Student: The target is 5-carboxymethyl-2-hydroxymuconate Delta-isomerase from Gammaproteobacteria: MPHLTIEYSKNIENDIEINDLVQAMHNSAASIDALPIGGLRTRAVARKHFLVADGHSSNTFVNVALRIAPGRSEGIKKEAGEKLFLTLKKFFSEFSDSNPVALSFEIQELDANLRWKDSNIREHMKKRSE

The starting minibinder is: SSGLTKEEILAELKRLYDEMLVILNDPHAPENNKRQARRGKRSIREIKRKALAGPLTEKQEKRYAFLAQYLDNLIKIHKRLQAMRAAAQ

Predicted complex (target, then binder):
């Protein structure tokens, strides 16, 4: 665990390869030492039914949330968030020249004690490296 | 905006290209990362050709900036995975 969740208005799909967005955000998060790569899970979901601001049909949004366990310093979290948001901004830089888009990012810390997980992914990563 | 010199762009593209070869030649690199490295090599060649032909347009500069950041992250991932493999030995 970290969880990196991308939620977007479906109308960006006319111009954006969503798998490229998922890959760019995953790579950005996986490059951050404070985020364990073996627990990182990145995904995107389209919203078909949405309104942005005044409701104009050309308006788009992309929201990204990073969910992590508590315990990292505020400085580490801020640095990670700034890197991830910069990646998001750069990905949409060309798109935003011609299209209205609302980009947002937040970090959500999970409860320290209300988390359950069972994963063998790291074990398989170790086996592949032997 | 034209904040980058031709020489700066070409030098960075060469560095990135050499790093893509490092990934591609590593037998332990995941196939998805090798696929990204191959795509990266093609994108580098395309931007290099445009940079040699003349000053990049603002649109081309944005594409360069995104590509450079993307491939730099891929390089960092590659190094993290190598370190994890070394620690598992």
């Amino acid at each position: 665990m970290p969880h990196l969740t991308i939620e977007y208005s479906k109308n960006i799909e006319n111009d954006i390869e969503i798998n490229d967005l998922v890959q760019a955000m995953h790579n950005s998060a996986a490059s951050i030492d404070a985020l364990p790569i073996g627990g990182l899970r990145t995904r995107a979901v389209a919203r078909k039914h949405f309104l942005v601001a005044d409701g104009h049909s050309s308006n788009t949004f992309v929201n990204v949330a990073l969910r992590i366990a508590p315990g990292r310093s505020e400085g580490i979290k801020k640095e990670a968030g700034e890197k991830l948001f910069l990646t998001l901004k750069k990905f949409f830089s060309e798109f935003s020249d011609s299209n209205p888009v609302a980009l947002s990012f937040e970090i959500q810390e999970l409860d320290a004690n209300l988390r359950w997980k069972d994963s063998n992914i790291r074990e398989h990563m170790k086996k592949r490296s032997e | 905006s034209s904040g980058l010199t031709k020489e700066e762009i070409l030098a960075e593209l060469k560095r990135l290209y050499d790093e893509m070869l490092v990934i591609l030649n590593d037998p332990h690199a995941p196939e998805n990362n090798k696929r990204q490295a191959r795509r990266g090599k093609r994108s580098i060649r395309e931007i290099k050709r445009k940079a040699l032909a003349g000053p990049l347009t603002e649109k081309q500069e944005k594409r360069y900036a995104f590509l450079a950041q993307y491939l730099d992250n891929l390089i960092k991932i590659h190094k993290r995975l190598q370190a994890m493999r070394a620690a598992a030995q």

Tutor: All structures and outcomes here are computed predictions, not laboratory measurements.

Student: The binder's Phe66, on helix 3, rests against the target's Ala24, Lys90 and Phe91. Does F66D damage binding?

Tutor: It does; predicted binding suffers badly, and no reliable complex emerges. Aspartate probably fails to fill this largely nonpolar patch and is costly to bury.

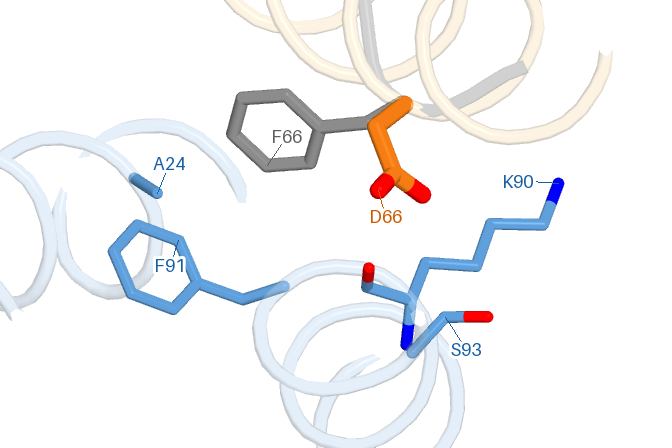
F66D beside target Ala24, Lys90 and Phe91, with the old side chain gray, the new one orange and target residues blue. These views use one predicted model apiece and draw its polar contacts as dashes; the discussion ignores those that don't recur across predictions.

Student: On helix 3, Arg63 pairs with target Glu94, Gln69 contacts target Thr87 and Lys90, and Arg80 grips the target loop around Asp33. Say we introduce R63M, Q69S and R80L. Gain, loss, or no real change?

Tutor: A large predicted loss, with the binder's placement uncertain. Removing both arginines' salt bridges may be responsible, but no single change can be blamed.

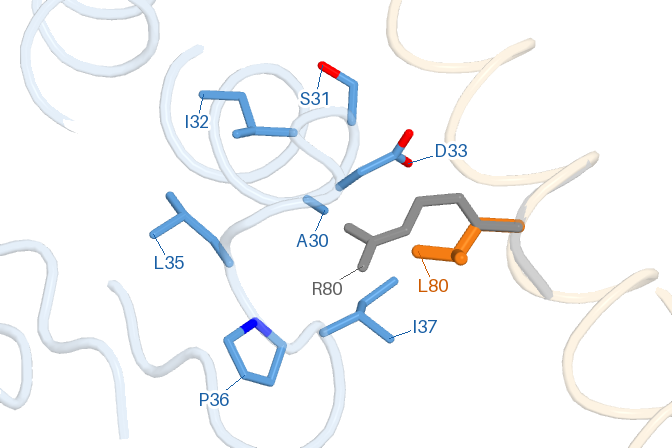
R80L near target Ala30, Ile32, Asp33 and Leu35.

Student: Arg85, late in helix 3, touches target Ser129. Is it true that R85Q leaves binding unaffected?

Tutor: Yes, essentially unaffected in the prediction, so the starting design stays the current lead. Glutamine still touches Ser129, suggesting that this contact needs no positive charge.

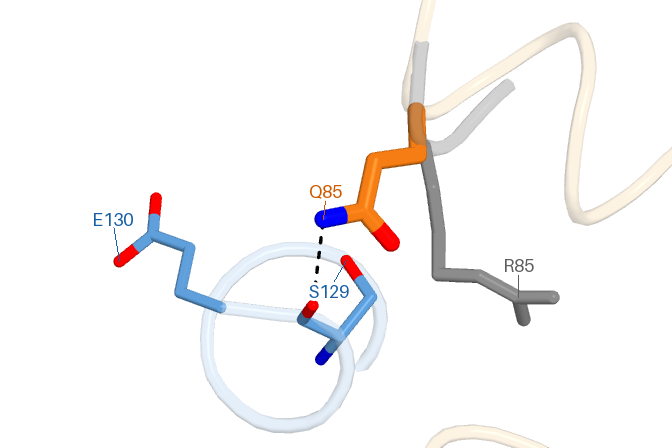
R85Q beside target Ser129 and Glu130.

Student: The binder's Gln69 hydrogen-bonds to target Thr87 and leans on target Lys90. Does Q69V harm binding?

Tutor: It doesn't; predicted binding improves, and this variant becomes the current lead. Valine keeps the Lys90 contact without the hydrogen bond. That bond seems dispensable, though the contacts don't explain the gain.

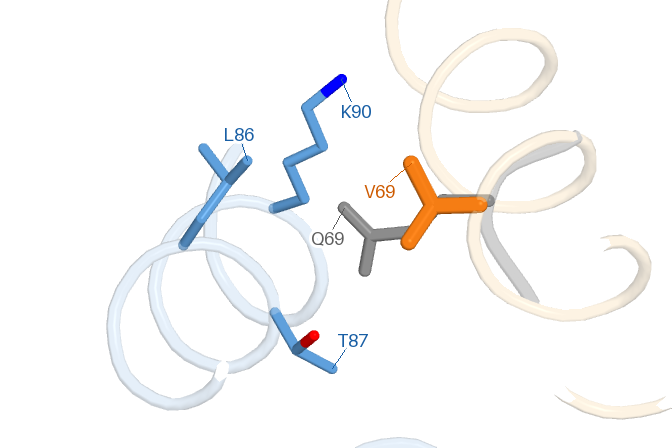
Q69V with target Leu86, Thr87 and Lys90.

Student: Glu12 on helix 1 has no steady target contact, Asn32 on helix 2 hydrogen-bonds to target Gln23, and Ile77 on helix 3 touches target Asn27 and Ala30. Do E12D, N32S and I77Y bring gain, loss, or no real change?

Tutor: A large predicted gain, and all three are carried forward. Neither Asp12 nor Ser32 steadily touches the target, while Tyr77 keeps isoleucine's partners and adds target His26 and Ile37. The binder's Asn73 also trades a hydrogen bond to target Lys83 for one to Thr87. The ring's wider coverage plausibly helps, although this variant doesn't isolate it.

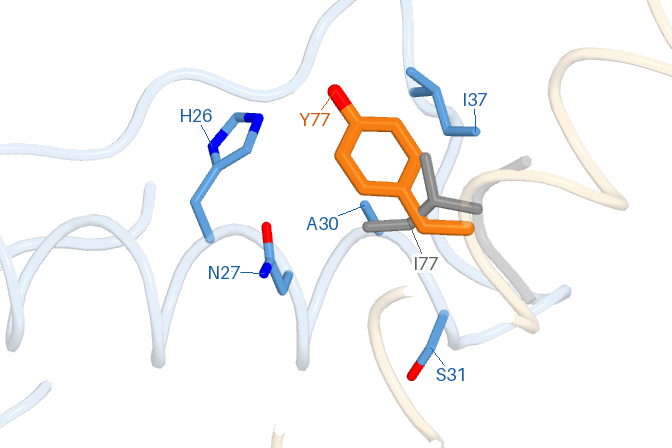
I77Y among target His26, Asn27, Ala30 and Ile37.

Student: With Tyr77 spanning that patch, would Y77S leave binding unaffected?

Tutor: No, modelled binding drops sharply. Serine reaches only target Ala30, which supports the idea that this position needs a large side chain.

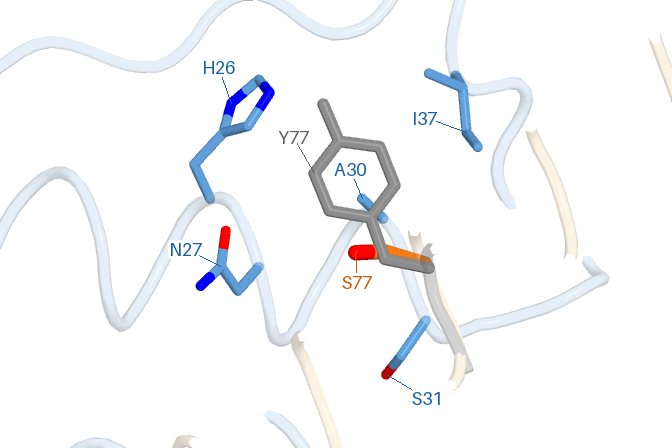
Y77S among target His26, Asn27, Ala30 and Ile37.

Student: The binder's Arg80 hydrogen-bonds to the backbone of target Ala30, Ile32, Asp33 and Leu35, and forms a salt bridge with Asp33. Does R80E damage binding?

Tutor: It does; predicted binding suffers greatly, with no dependable docking. Glutamate cannot donate hydrogen bonds to backbone carbonyls, and probably repels Asp33.

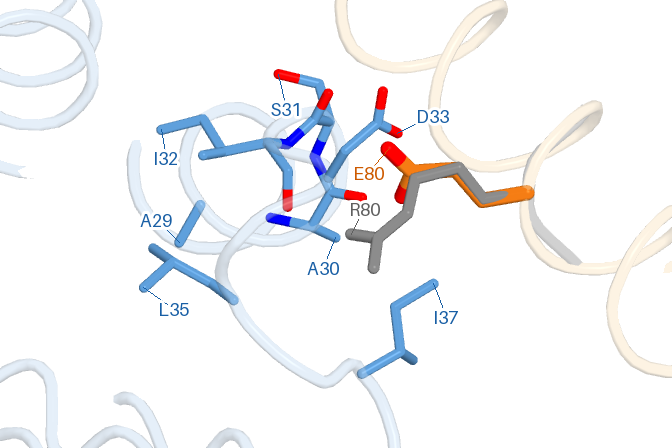
R80E near target Ala30, Ile32, Asp33 and Leu35.

Student: Beyond Arg80 and its loop contacts, the binder's Arg85 and Ala88 touch target Ser129 and Lys126, respectively. Say we make R80K, R85E and A88I. Gain, loss, or neither?

Tutor: A large computed loss. Glu85 and Ile88 keep those partners, and Lys80 retains most of the backbone bonds but loses Asp33 entirely. Lysine may be a poor substitute for arginine's broad guanidinium group, though the other changes could contribute.

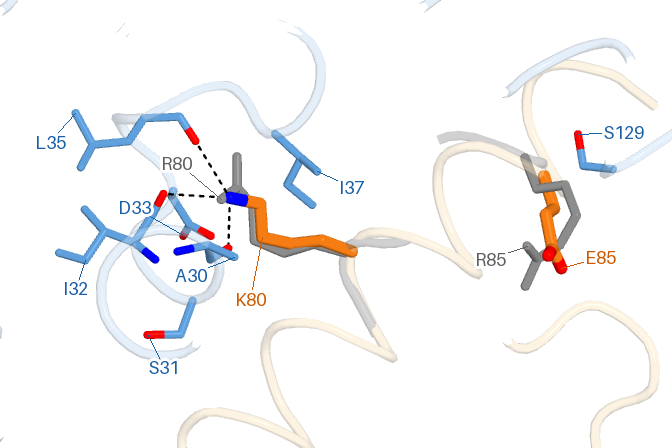
R80K and R85E with target Ala30, Asp33, Leu35 and Ser129.

Student: Arg80 also lies against target Ile32 and Ile37. Is binding unaffected by R80W?

Tutor: No, it is predicted to fall steeply, and no convincing complex forms. Tryptophan offers bulk, but presumably cannot replace the charge and multiple hydrogen-bond donors.

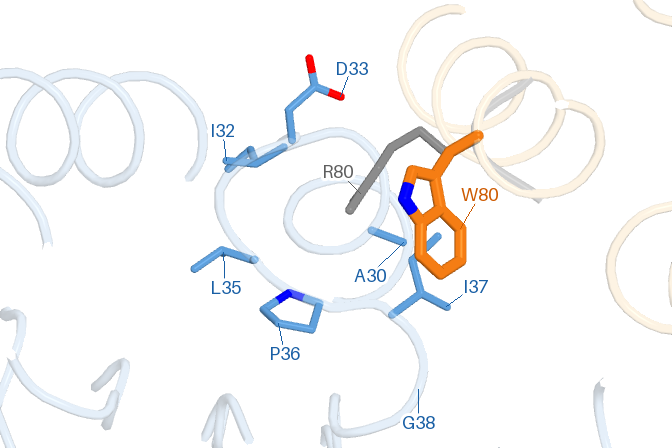
R80W near target Ile32, Asp33, Leu35 and Ile37.

Student: His28, in a binder loop, grazes target Ser129. On helix 3, Asn73 hydrogen-bonds to target Ser31 and Thr87, and Lys76 pairs with target Asp33. Do H28T, N73V and K76Q hurt binding?

Tutor: They do; expected binding suffers severely, and the binder finds no clear position. Losing those polar links from helix 3 is a likely cause, but the three effects can't be separated.

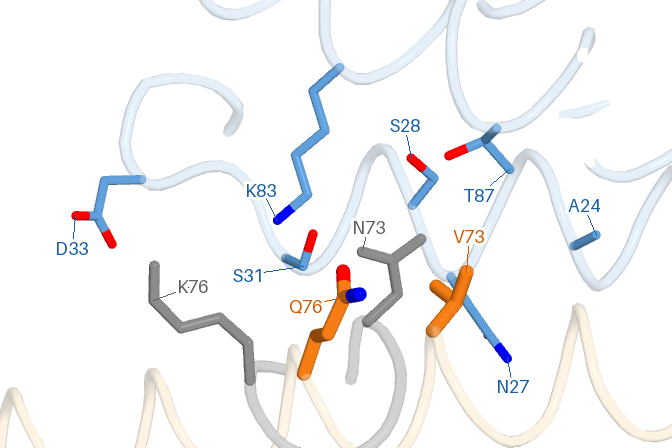
N73V and K76Q with target Asn27, Ser31, Asp33 and Thr87.

Student: Besides pairing with Asp33, Lys76 touches target Ser31 and sits near the like-charged target Lys83. Is K76Y a gain, a loss, or no real change?

Tutor: A large predicted loss. Tyrosine keeps only the Ser31 contact, so the lost salt bridge may outweigh any relief from repulsion.

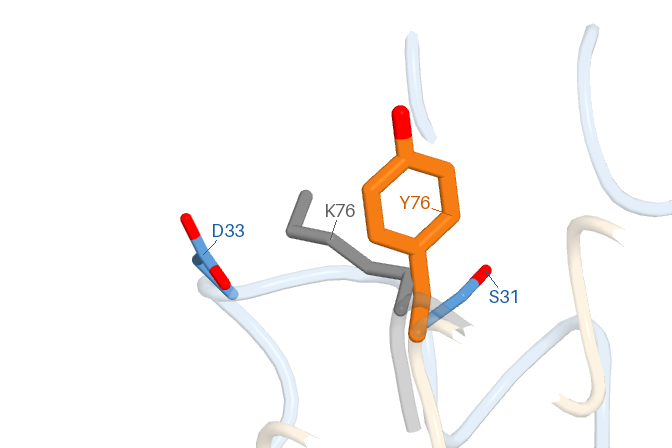
K76Y beside target Ser31 and Asp33.

Student: On helix 3, Arg63 pairs with target Glu94, Tyr77 covers the patch by target His26, and Met84 touches target Ile37. Would R63Y, Y77F and M84E leave binding unaffected?

Tutor: No, computed binding drops a long way. Phe77 keeps all of tyrosine's partners, but Tyr63 has no steady contact and Glu84 only brushes target Ile37 and Met125. That points tentatively to positions 63 and 84, without clearing Y77F.

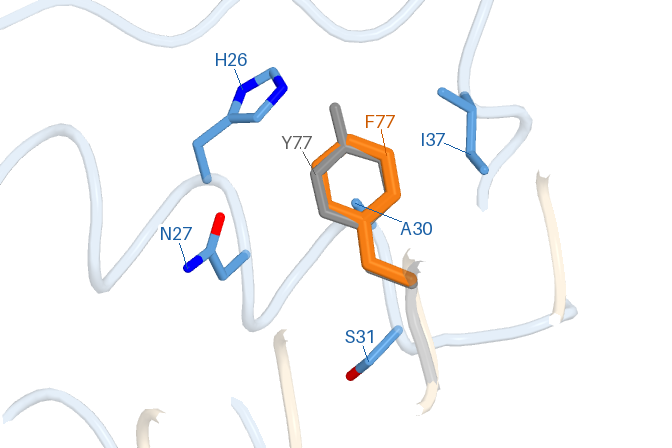
Y77F among target His26, Asn27, Ala30 and Ile37.

Student: The binder's Asn33, on helix 2, makes no lasting contact with the target. Does N33H damage binding?

Tutor: It doesn't; predicted binding improves, making this the current lead. Histidine makes no steady contact either, so the contacts leave the gain unexplained.

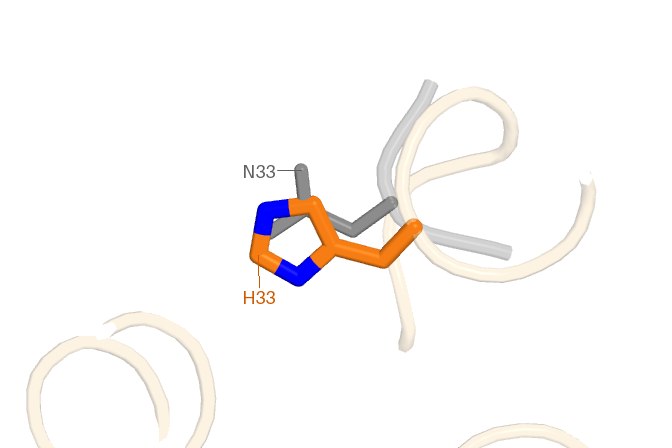
N33H, with no target residue close enough to be drawn.

Student: Gln36, also on helix 2, lies against target Gln23 and hydrogen-bonds to target Asn27. Say we introduce Q36L. Gain, loss, or no real change?

Tutor: A predicted loss. Leucine still meets Gln23, but its side chain cannot hydrogen-bond to Asn27, which probably accounts for the decline.

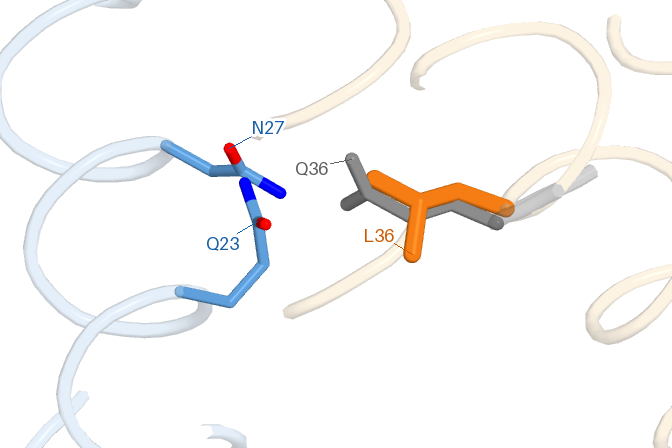
Q36L beside target Gln23 and Asn27.

Student: Arg39 on helix 2 and Lys62 on helix 3 pair with target Asp20 and Asp97, respectively, while the binder's Tyr70 touches target Ala24. Is it true that R39Y, K62Y and Y70M leave binding unaffected?

Tutor: No, predicted binding falls heavily, with no trustworthy arrangement of the complex. Removing both salt bridges is a plausible reason, though replacing Tyr70 may matter too.

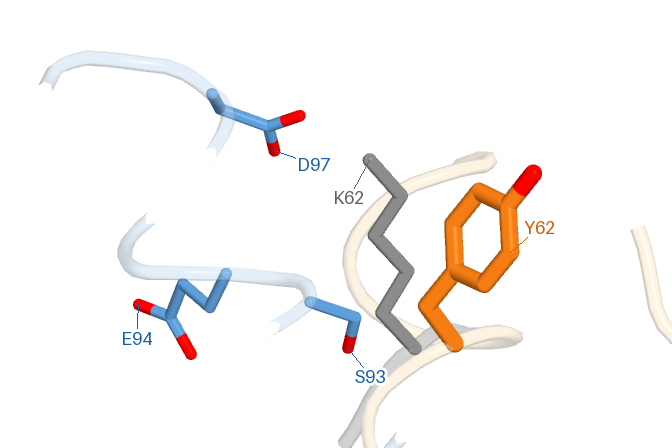
K62Y near target Ser93, Glu94 and Asp97.

Student: The current lead still has Gln36 contacting target Gln23 and Asn27. Does Q36V harm binding?

Tutor: It does; modelled binding suffers greatly. Like leucine, valine keeps Gln23 and loses the Asn27 bond. Its shorter, beta-branched side chain suits helices less well, which might explain the larger loss here.

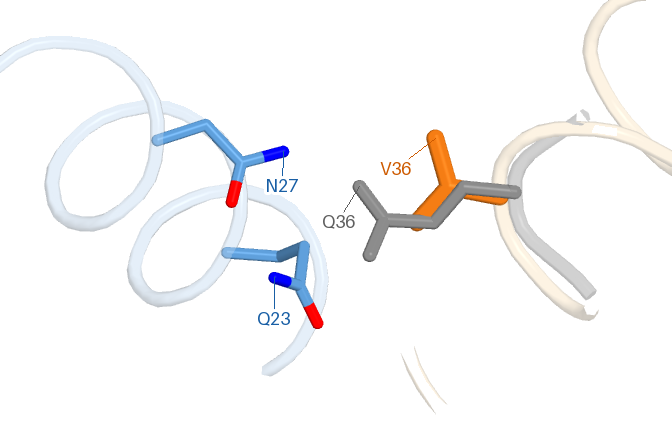
Q36V beside target Gln23 and Asn27.

Student: Which design comes out best overall?

Tutor: The one carrying E12D, N32S, N33H, Q69V and I77Y, which has a confidently modelled interface and is predicted to bind far better than the start: SSGLTKEEILADLKRLYDEMLVILNDPHAPESHKRQARRGKRSIREIKRKALAGPLTEKQEKRYAFLAVYLDNLIKYHKRLQAMRAAAQ

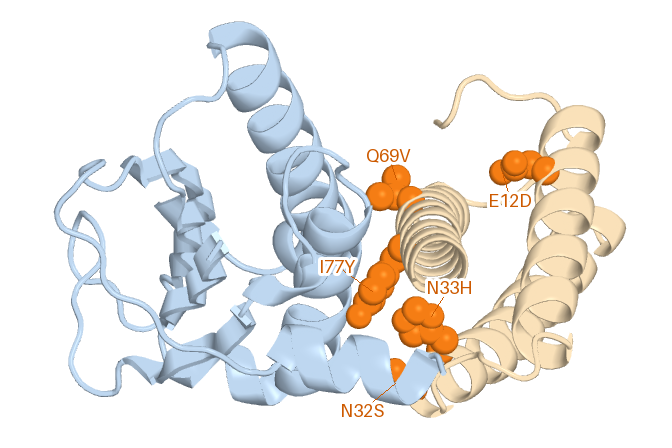
The final complex, with the target pale blue, the binder pale orange and side chains that differ from the start as orange spheres.

Student: What does this target want from a binder?

Tutor: The predictions favor an interface carried by helix 3. It has aromatic bulk at 66 against target Ala24, Lys90 and Phe91, tyrosine at 77 reaching target His26 and Ile37, and arginine at 80 bonding to the loop around target Asp33. They also favor lysine over tyrosine at 76, and glutamine at 36 on helix 2 for its bond to target Asn27. Valine at 69 and histidine at 33 help for unclear reasons, while 85 tolerates glutamine.

Positive charges at 39, 62 and 63 facing the target's acidic residues look worth keeping, as do the binder's Asn73 and Met84, though that evidence comes only from combined changes. The predictions argue against acids at 66 or 80, a small residue at 77, and trading the hydrogen bonds at 36 or 80 for nonpolar packing.